# Reading the interface between a minibinder and cytochrome c

A leucine in one of the target's loops is the landmark of this site, with aromatic and valine side chains of the binder gathered around it. The target is a cytochrome c from an Anaerolineae bacterium, and the binder is a helical miniprotein of 81 residues.

Target sequence: MRLRTSLLAGLLSVLLVGCGSQSATITVSGVVFDEAQIAQGRQLYAQYCASCHGANGEGQFADFPLLPDETGRFGAPPHNGYGHTSHHPDDWLIAYVRDGGISLRNPALYYPMPAFGDQLSDQEIARIIAYIKTIWHERP

Starting binder sequence: SEIEELKEELQEKLGDVGEELEELRKKYRKNTKALSKKIPMSKEEAEAYGDELFSDYLKVTIAALDGDDEAYDKYYDEVFP

Modelled complex:
């Protein structure tokens, strides 16, 4: 057995043992979500949310989010720190994603957000919100 | 006017952007004029709304440049309740 190979293998084993990580968690409506569940939330966000809210939560018209389009309507708002998603209670956010925005927003001024309750369970919606919480204070 | 004061304050932070700001104001006015075809609002009222939104954009942008998160959220929420 070569001494150099044994020393390198021993040092790598010590480094790998010392590189343990703490899992980050996020709470939504009193339920704790781990890193794997937050990662699922990111995948669900990419599938259902990103086409309107931006791949990184930057909003539909990220350069000018307060500028209505040529029809006079605002685009989908940011979910990062430039939006106001963090200003709403968790239960309100879950209900809004489940039920949509048609009853809450004037359709002359806003494109109504679709209801997602037929495609997503409340738990899946909460995982999306857990992911959004990882970005909703970021102002890139 | 308030808009001119806000434009001056923003230019103190960014340098001479007066032409860019005036072009942006025109875009606000143009886009909000479209509302007069959809809701009971005169073209003059829709243009005034465009100026109001432009003023809000200036306030939000100044707050962001100052790192004033509380002012940013206040002004943003006035546009998007």
């Amino acid at each position: 057995m070569r001494l150099r190979t044994s020393l390198l293998a021993g040092l790598l084993s010590v480094l790998l043992v010392g590189c343990g990580s703490q899992s980050a968690t996020i709470t939504v409506s009193g339920v704790v979500f781990d890193e794997a569940q937050i990662a699922q939330g990111r995948q669900l966000y990419a599938q259902y949310c990103a086409s309107c809210h931006g791949a990184n939560g930057e909003g539909q018209f990220a350069d000018f989010p307060l500028l209505p389009d040529e029809t006079g309507r605002f685009g989908a708002p940011p979910h990062n720190g430039y939006g106001h998603t963090s200003h709403h209670p968790d239960d309100w956010l879950i209900a809004y994603v489940r039920d949509g925005g048609i009853s809450l927003r004037n359709p002359a001024l806003y494109y109504p957000m679709p209801a997602f309750g037929d495609q997503l369970s409340d738990q899946e919606i909460a995982r999306i919100i857990a992911y959004i919480k990882t970005i909703w204070h970021e102002r890139p | 006017s308030e808009i001119e004061e806000l434009k001056e304050e923003l230019q103190e932070k960014l340098g001479d952007v007066g032409e860019e700001l005036e072009e942006l104001r025109k875009k606000y006015r143009k886009n909000t004029k479209a509302l007069s075809k959809k809701i009971p609002m005169s073209k003059e009222e829709a243009e005034a709304y465009g100026d109001e939104l432009f003023s809000d954009y200036l306030k939000v942008t100044i707050a962001a440049l100052d790192g004033d998160d509380e002012a940013y959220d206040k002004y943003y929420d006035e546009v998007f309740p």

That leucine is the target's Leu66. All structures and binding effects described here are computed predictions, not measurements. Each candidate is compared with the template, the best design so far, which at first is the starting binder.

## 1. L35D

The binder's Leu35, in helix 2, rests against the target's Gly72 and Leu109. What happens if it becomes aspartate?

Predicted affinity decreases sharply, and no reliable binding arrangement emerges. A charged carboxylate probably pays heavily for leaving water to sit on this nonpolar patch.

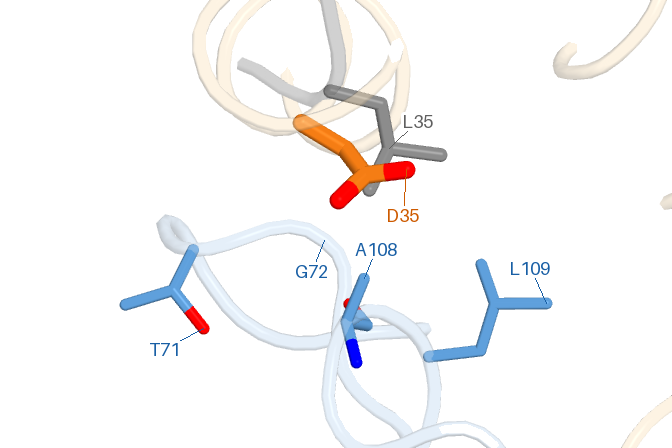
L35D near the target's Gly72 and Leu109, with the old side chain gray, the new one orange and target residues blue. These views use one predicted model apiece and draw its polar contacts as dashes; the discussion ignores those that don't recur across predictions.

## 2. F80A

Near the binder's C terminus, Phe80 lies against the target's Leu66, Phe74 and Tyr110, and its backbone hydrogen-bonds to His84. How does alanine fare here?

The result is a large decrease in predicted affinity. The candidate cannot be placed with confidence, which suggests that the ring fills space a methyl group leaves empty.

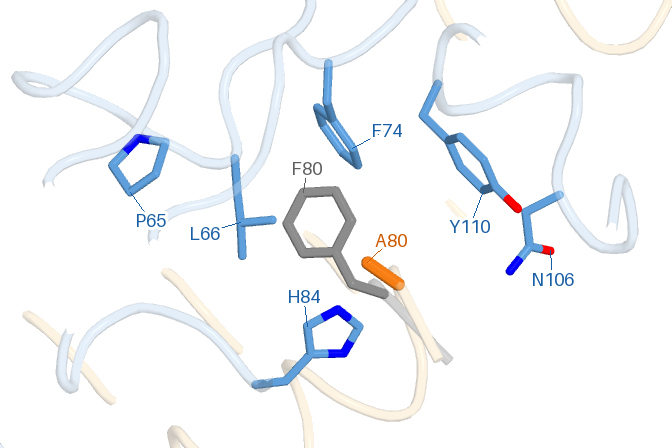
F80A among the target's Leu66, Phe74, His84 and Tyr110.

## 3. A64R

Ala64, in binder helix 3, makes no steady contact with the target. What does arginine do in its place?

Predicted affinity increases, and this candidate becomes the template. Arg64 packs against the target's Tyr82 and hydrogen-bonds to it, while binder Lys38 gains packing on target Ala108. The longer reach seems to outweigh contacts lost elsewhere, with the target's His87 and Leu66 backbone.

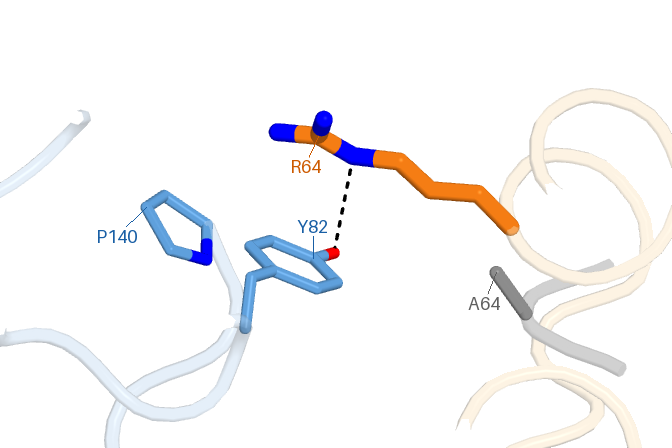
A64R beside the target's Tyr82 and Pro140.

## 4. V79I

Val79, in binder helix 4, touches the target's Leu66. What follows when isoleucine adds a carbon?

Predicted affinity decreases. Ile79 meets the target's Phe74 instead of Leu66, and its backbone bonds to Tyr110. Other contacts form, but some packing on the target's Ala108 and Arg139 is lost. The extra bulk may nudge an already close fit.

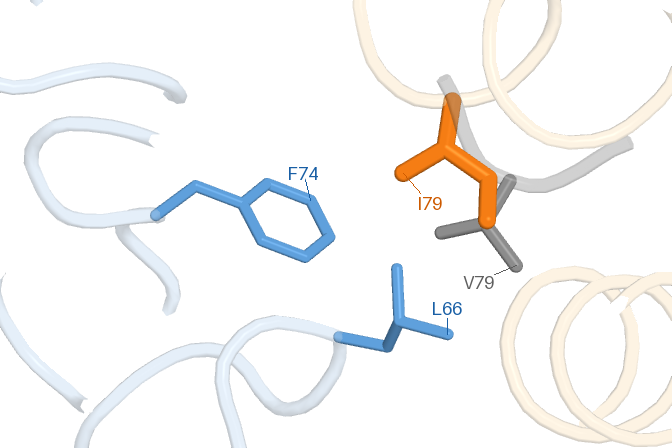
V79I with the target's Leu66 and Phe74.

## 5. I39Y

Ile39, in a binder loop, only grazes the target's Ala108. How does a tyrosine compare?

It brings a steep decrease in predicted affinity. Tyr39 packs against Ala108 as binder Lys38 stops doing so, and binder Val79 picks up target Phe74. These modest exchanges do not explain so large a loss.

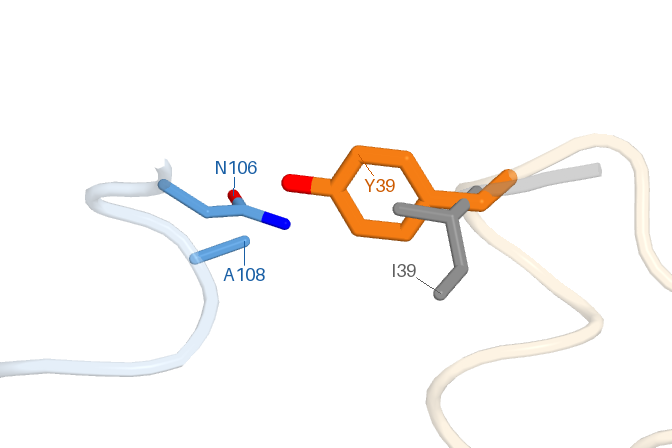
I39Y near the target's Asn106 and Ala108.

## 6. K27I

Lys27, in binder helix 2, leans on the target's Leu67. What if isoleucine faces that leucine instead?

Predicted affinity decreases greatly, and the binder's placement becomes uncertain. Lysine offers a flexible hydrocarbon stem with a charged tip, and a short, branched side chain may be unable to replace that combination.

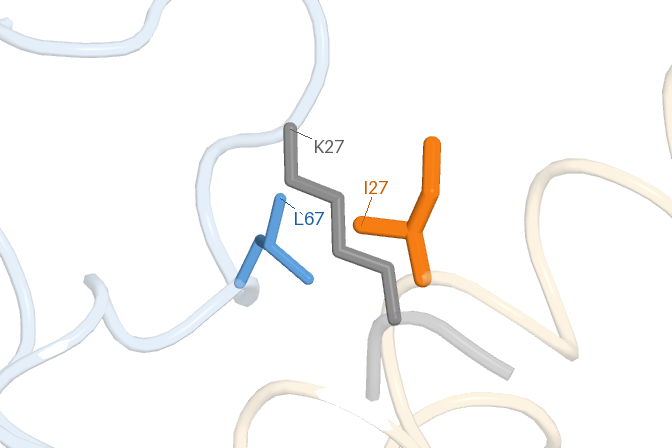
K27I next to the target's Leu67.

## 7. L35Q

Return to the binder's Leu35, against the target's Gly72 and Leu109. What happens with glutamine, which is polar but uncharged?

The decrease in predicted affinity is large, with no dependable model of the complex. Charge alone therefore seems not to explain the aspartate result, and the loss of nonpolar packing is the likelier common cause.

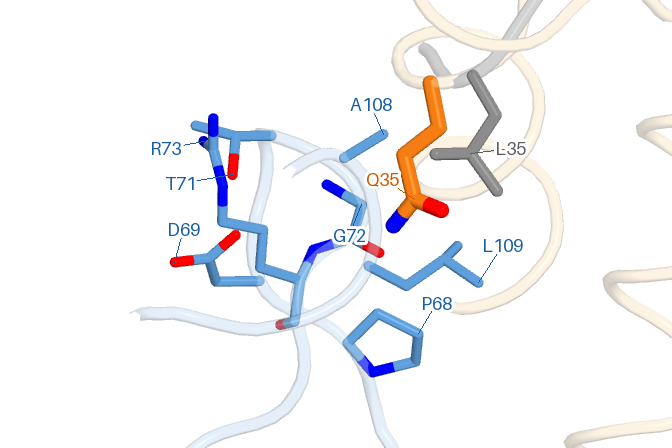
L35Q with target residues including Thr71, Gly72, Ala108 and Leu109.

## 8. L53N

From binder helix 3, Leu53 contacts the target's Pro68 and Phe74. Can asparagine take over?

Predicted affinity decreases markedly. Asn53 holds no lasting contact with the target, and the losses extend to the hydrogen bond between binder Arg64 and target Tyr82. A polar amide is presumably a poor partner for two nonpolar rings.

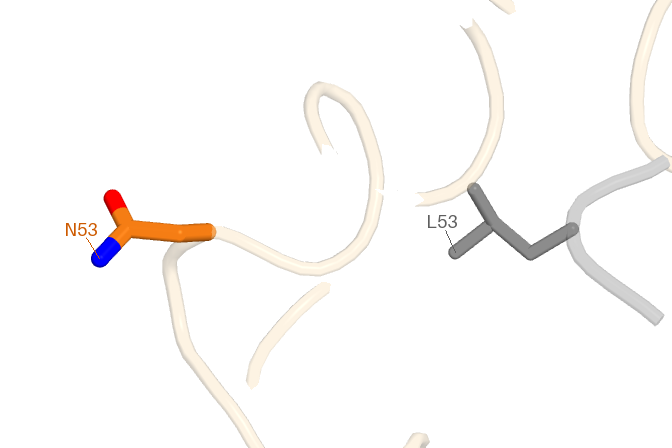
L53N on the binder, with no target residues drawn.

## 9. K38R

Lys38, in binder helix 2, hydrogen-bonds to the backbone of the target's Thr71 and packs against Thr71 and Ala108, close to the like-charged Arg73. What does arginine change?

Predicted affinity stays about the same, so the template keeps lysine. Arg38 bonds to the target backbone at Thr71 and Ala108 and lies against Arg73. Either long hydrogen-bond donor appears to serve, despite the neighbouring positive charge.

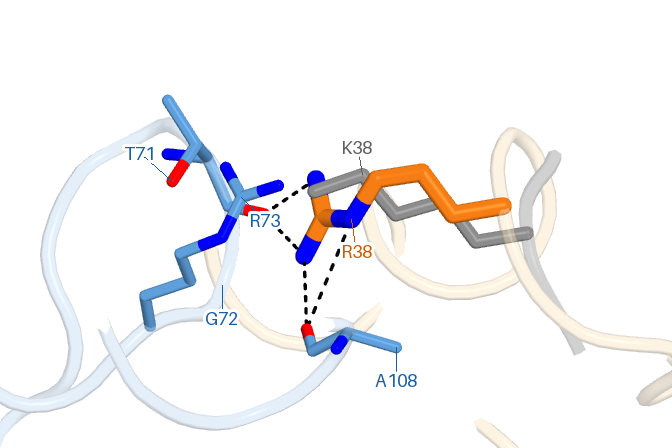
K38R among the target's Thr71, Gly72, Arg73 and Ala108.

## 10. N31R

Asn31, also in binder helix 2, bonds to the backbone of the target's Pro68 and touches Asp69 and Glu70. How does arginine do beside these acids?

Predicted affinity decreases. Yet Arg31 keeps the backbone bond, packs more widely and forms a salt bridge with target Glu70. The contacts do not account for the loss, although restraining and dehydrating a long, charged side chain can cost more than a salt bridge returns.

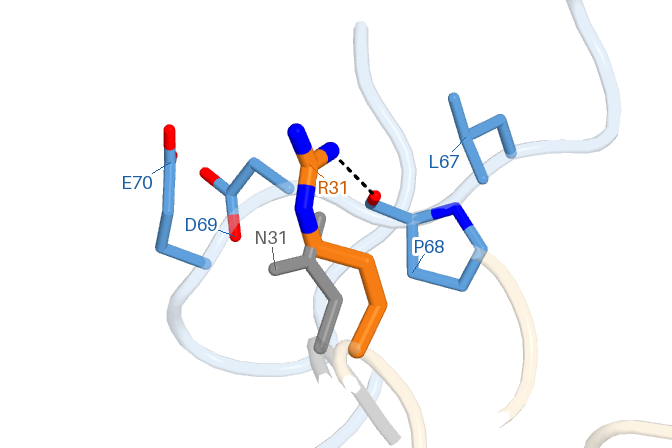
N31R along the target's Leu67, Pro68, Asp69 and Glu70.

## 11. R64Y

The binder's Arg64 both touches and hydrogen-bonds to the target's Tyr82. What if tyrosine meets tyrosine?

A large decrease in predicted affinity follows. Tyr64 retains the packing without the hydrogen bond, and the binder shifts, with helix 2 losing contacts to the target's Phe64, Leu66 and Leu67. A rigid ring may fit here only by displacing other parts of the interface.

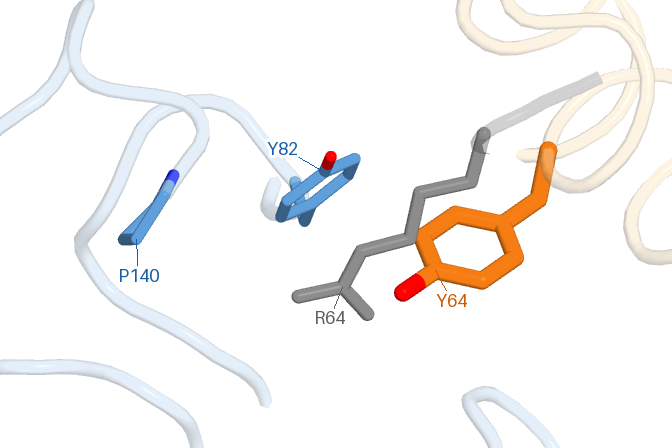
R64Y beside the target's Tyr82 and Pro140.

## 12. L35T

Threonine is small and branched, with a methyl and a hydroxyl. Can it stand in for the binder's Leu35 against the target's Gly72 and Leu109?

Predicted affinity decreases steeply. The binder moves, Thr35 touches target Asn106 instead, and helix 2 gives up packing on the target's Phe64, Leu66 and Leu67. Leucine's nonpolar bulk probably helps hold this helix in position.

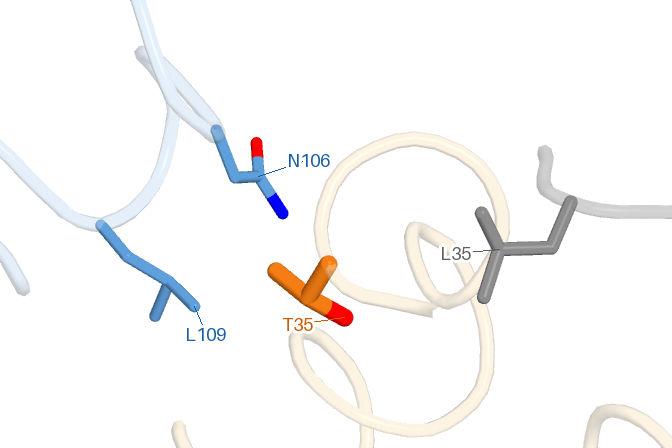
L35T with the target's Asn106 and Leu109.

## 13. D73E

Asp73, in binder helix 4, forms a salt bridge with the target's Arg139. What comes of glutamate, the same charge on a longer arm?

Predicted affinity decreases by a wide margin. Glu73 keeps the salt bridge, and the binder even gains contacts with the target's Leu66 and Phe74, so the contacts leave this result unexplained.

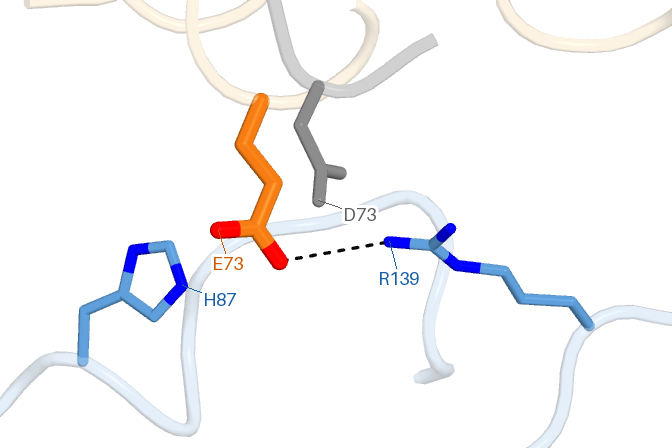
D73E near the target's His87 and Arg139.

## 14. F80H

The binder's Phe80 sits among the target's Leu66, Phe74 and Tyr110. How does histidine manage there?

Predicted affinity is essentially unchanged, and phenylalanine stays in the template. His80 lets go of Leu66 but packs against Phe74 and Tyr110, hydrogen-bonds to Tyr110, and bonds through its backbone to target His84. Set beside alanine, this suggests that a flat ring is what matters, even a polar one.

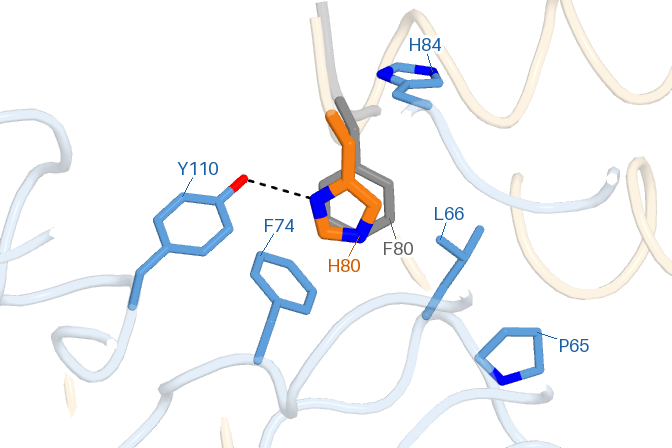
F80H among the target's Leu66, Phe74, His84 and Tyr110.

## 15. D56Y

Asp56, in binder helix 3, just brushes the target's Leu66. What is the effect of tyrosine?

There is an increase in predicted affinity, and the mutation joins A64R in the template. Tyr56 also makes only glancing contact with Leu66, so no new interaction explains the gain. Removing a negative charge from beside a nonpolar residue is one possible reason.

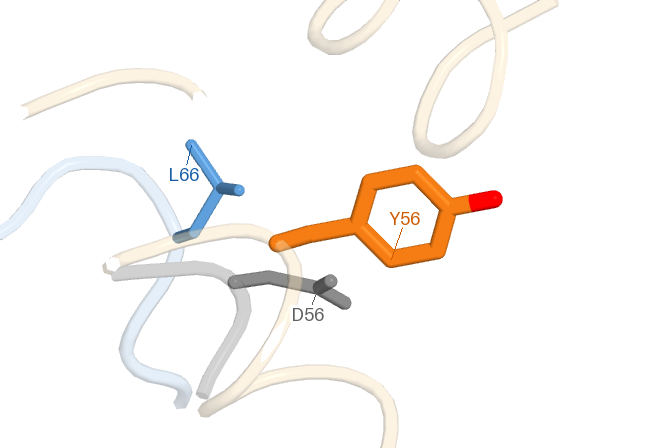
D56Y next to the target's Leu66.

## 16. L35Q

With Tyr56 in place, the binder's Leu35 still lies against the target's Gly72 and Leu109. How does glutamine fare on this template?

Once again predicted affinity decreases sharply, and no trustworthy placement is found. The apparent need for nonpolar packing here holds in both backgrounds.

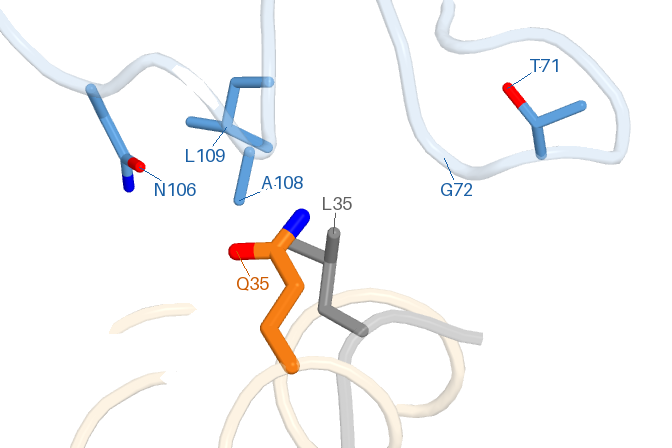
L35Q near the target's Thr71, Gly72, Asn106, Ala108 and Leu109.

## 17. K27M

The binder's Lys27 runs alongside the target's Leu67. What about methionine, similarly unbranched but neutral?

Predicted affinity decreases greatly, although Met27 still touches Leu67 and binder Asp77 gains packing on target His84. The contacts offer no explanation. Since isoleucine also fares badly, lysine's charged tip may matter more than its shape.

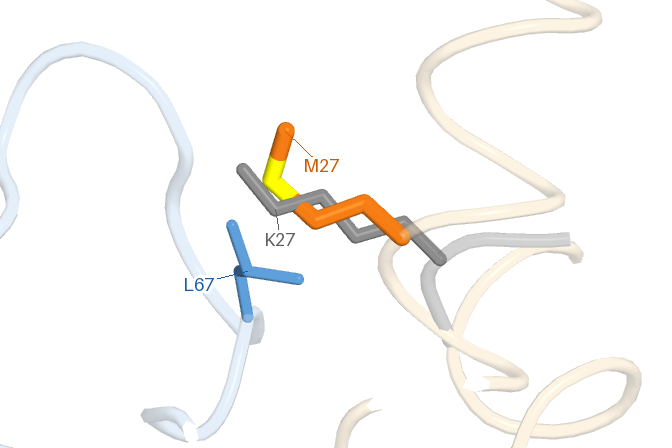
K27M beside the target's Leu67.

## 18. K38W

In this template, the binder's Lys38 bonds to the target backbone at Thr71 and Ala108 and packs against Ala108, near Arg73. What does tryptophan bring?

The candidate shows a decrease in predicted affinity. Trp38 touches Ala108 but makes neither backbone bond. Binder Ile39 gains packing nearby, while binder Tyr76 loses target Leu66. Because arginine keeps the bonds and is tolerated, their loss is the likely cause.

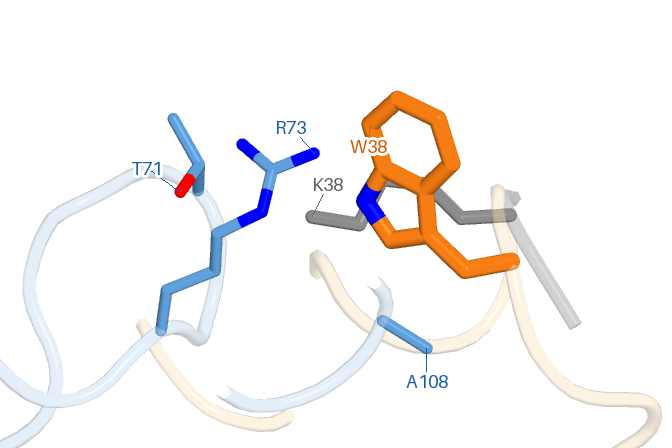
K38W with the target's Thr71, Arg73 and Ala108.

## The best design

The best design carries A64R/D56Y. Its predicted affinity is far higher than that of the starting binder, and its interface is modelled with confidence.

Final binder sequence: SEIEELKEELQEKLGDVGEELEELRKKYRKNTKALSKKIPMSKEEAEAYGDELFSYYLKVTIARLDGDDEAYDKYYDEVFP

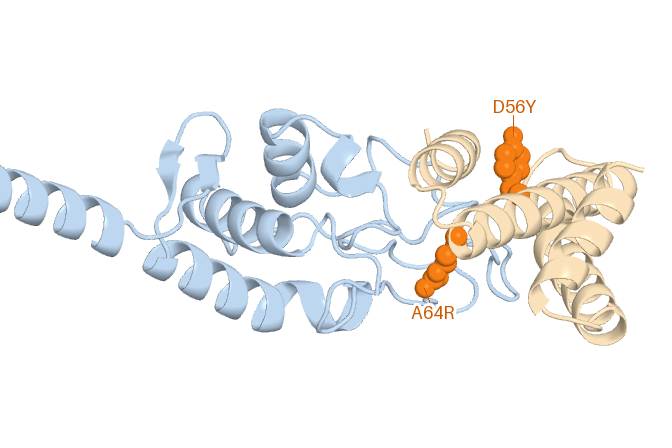
The whole final complex, with the target pale blue, the binder pale orange and the side chains of A64R/D56Y as orange spheres.

## What this target wants from a binder

The predictions favor nonpolar and aromatic side chains against the target's loops. The binder's Leu35 covers target Gly72 and Leu109, and its Leu53 covers target Pro68 and Phe74. Binder position 80 calls for a ring, either phenylalanine or histidine, and position 79 does better with valine than isoleucine. The binder's Tyr28, Val60 and Tyr76 also surround target Leu66, though no mutation tests them.

Among the binder's polar positions, the predictions favor arginine at 64 to reach target Tyr82, lysine or arginine at 38 to bond with the target backbone, asparagine at 31, lysine at 27, and aspartate at 73 opposite target Arg139. At binder position 56 they prefer tyrosine to aspartate, for reasons that remain uncertain.

They argue against polar replacements for the binder's Leu35 and Leu53, removal of the ring at 80, nonpolar replacements for Lys27, and bulky aromatics at 38, 39 or 64. They also counsel against judging by contacts alone, since a mutation can keep or even add a salt bridge while predicted affinity decreases.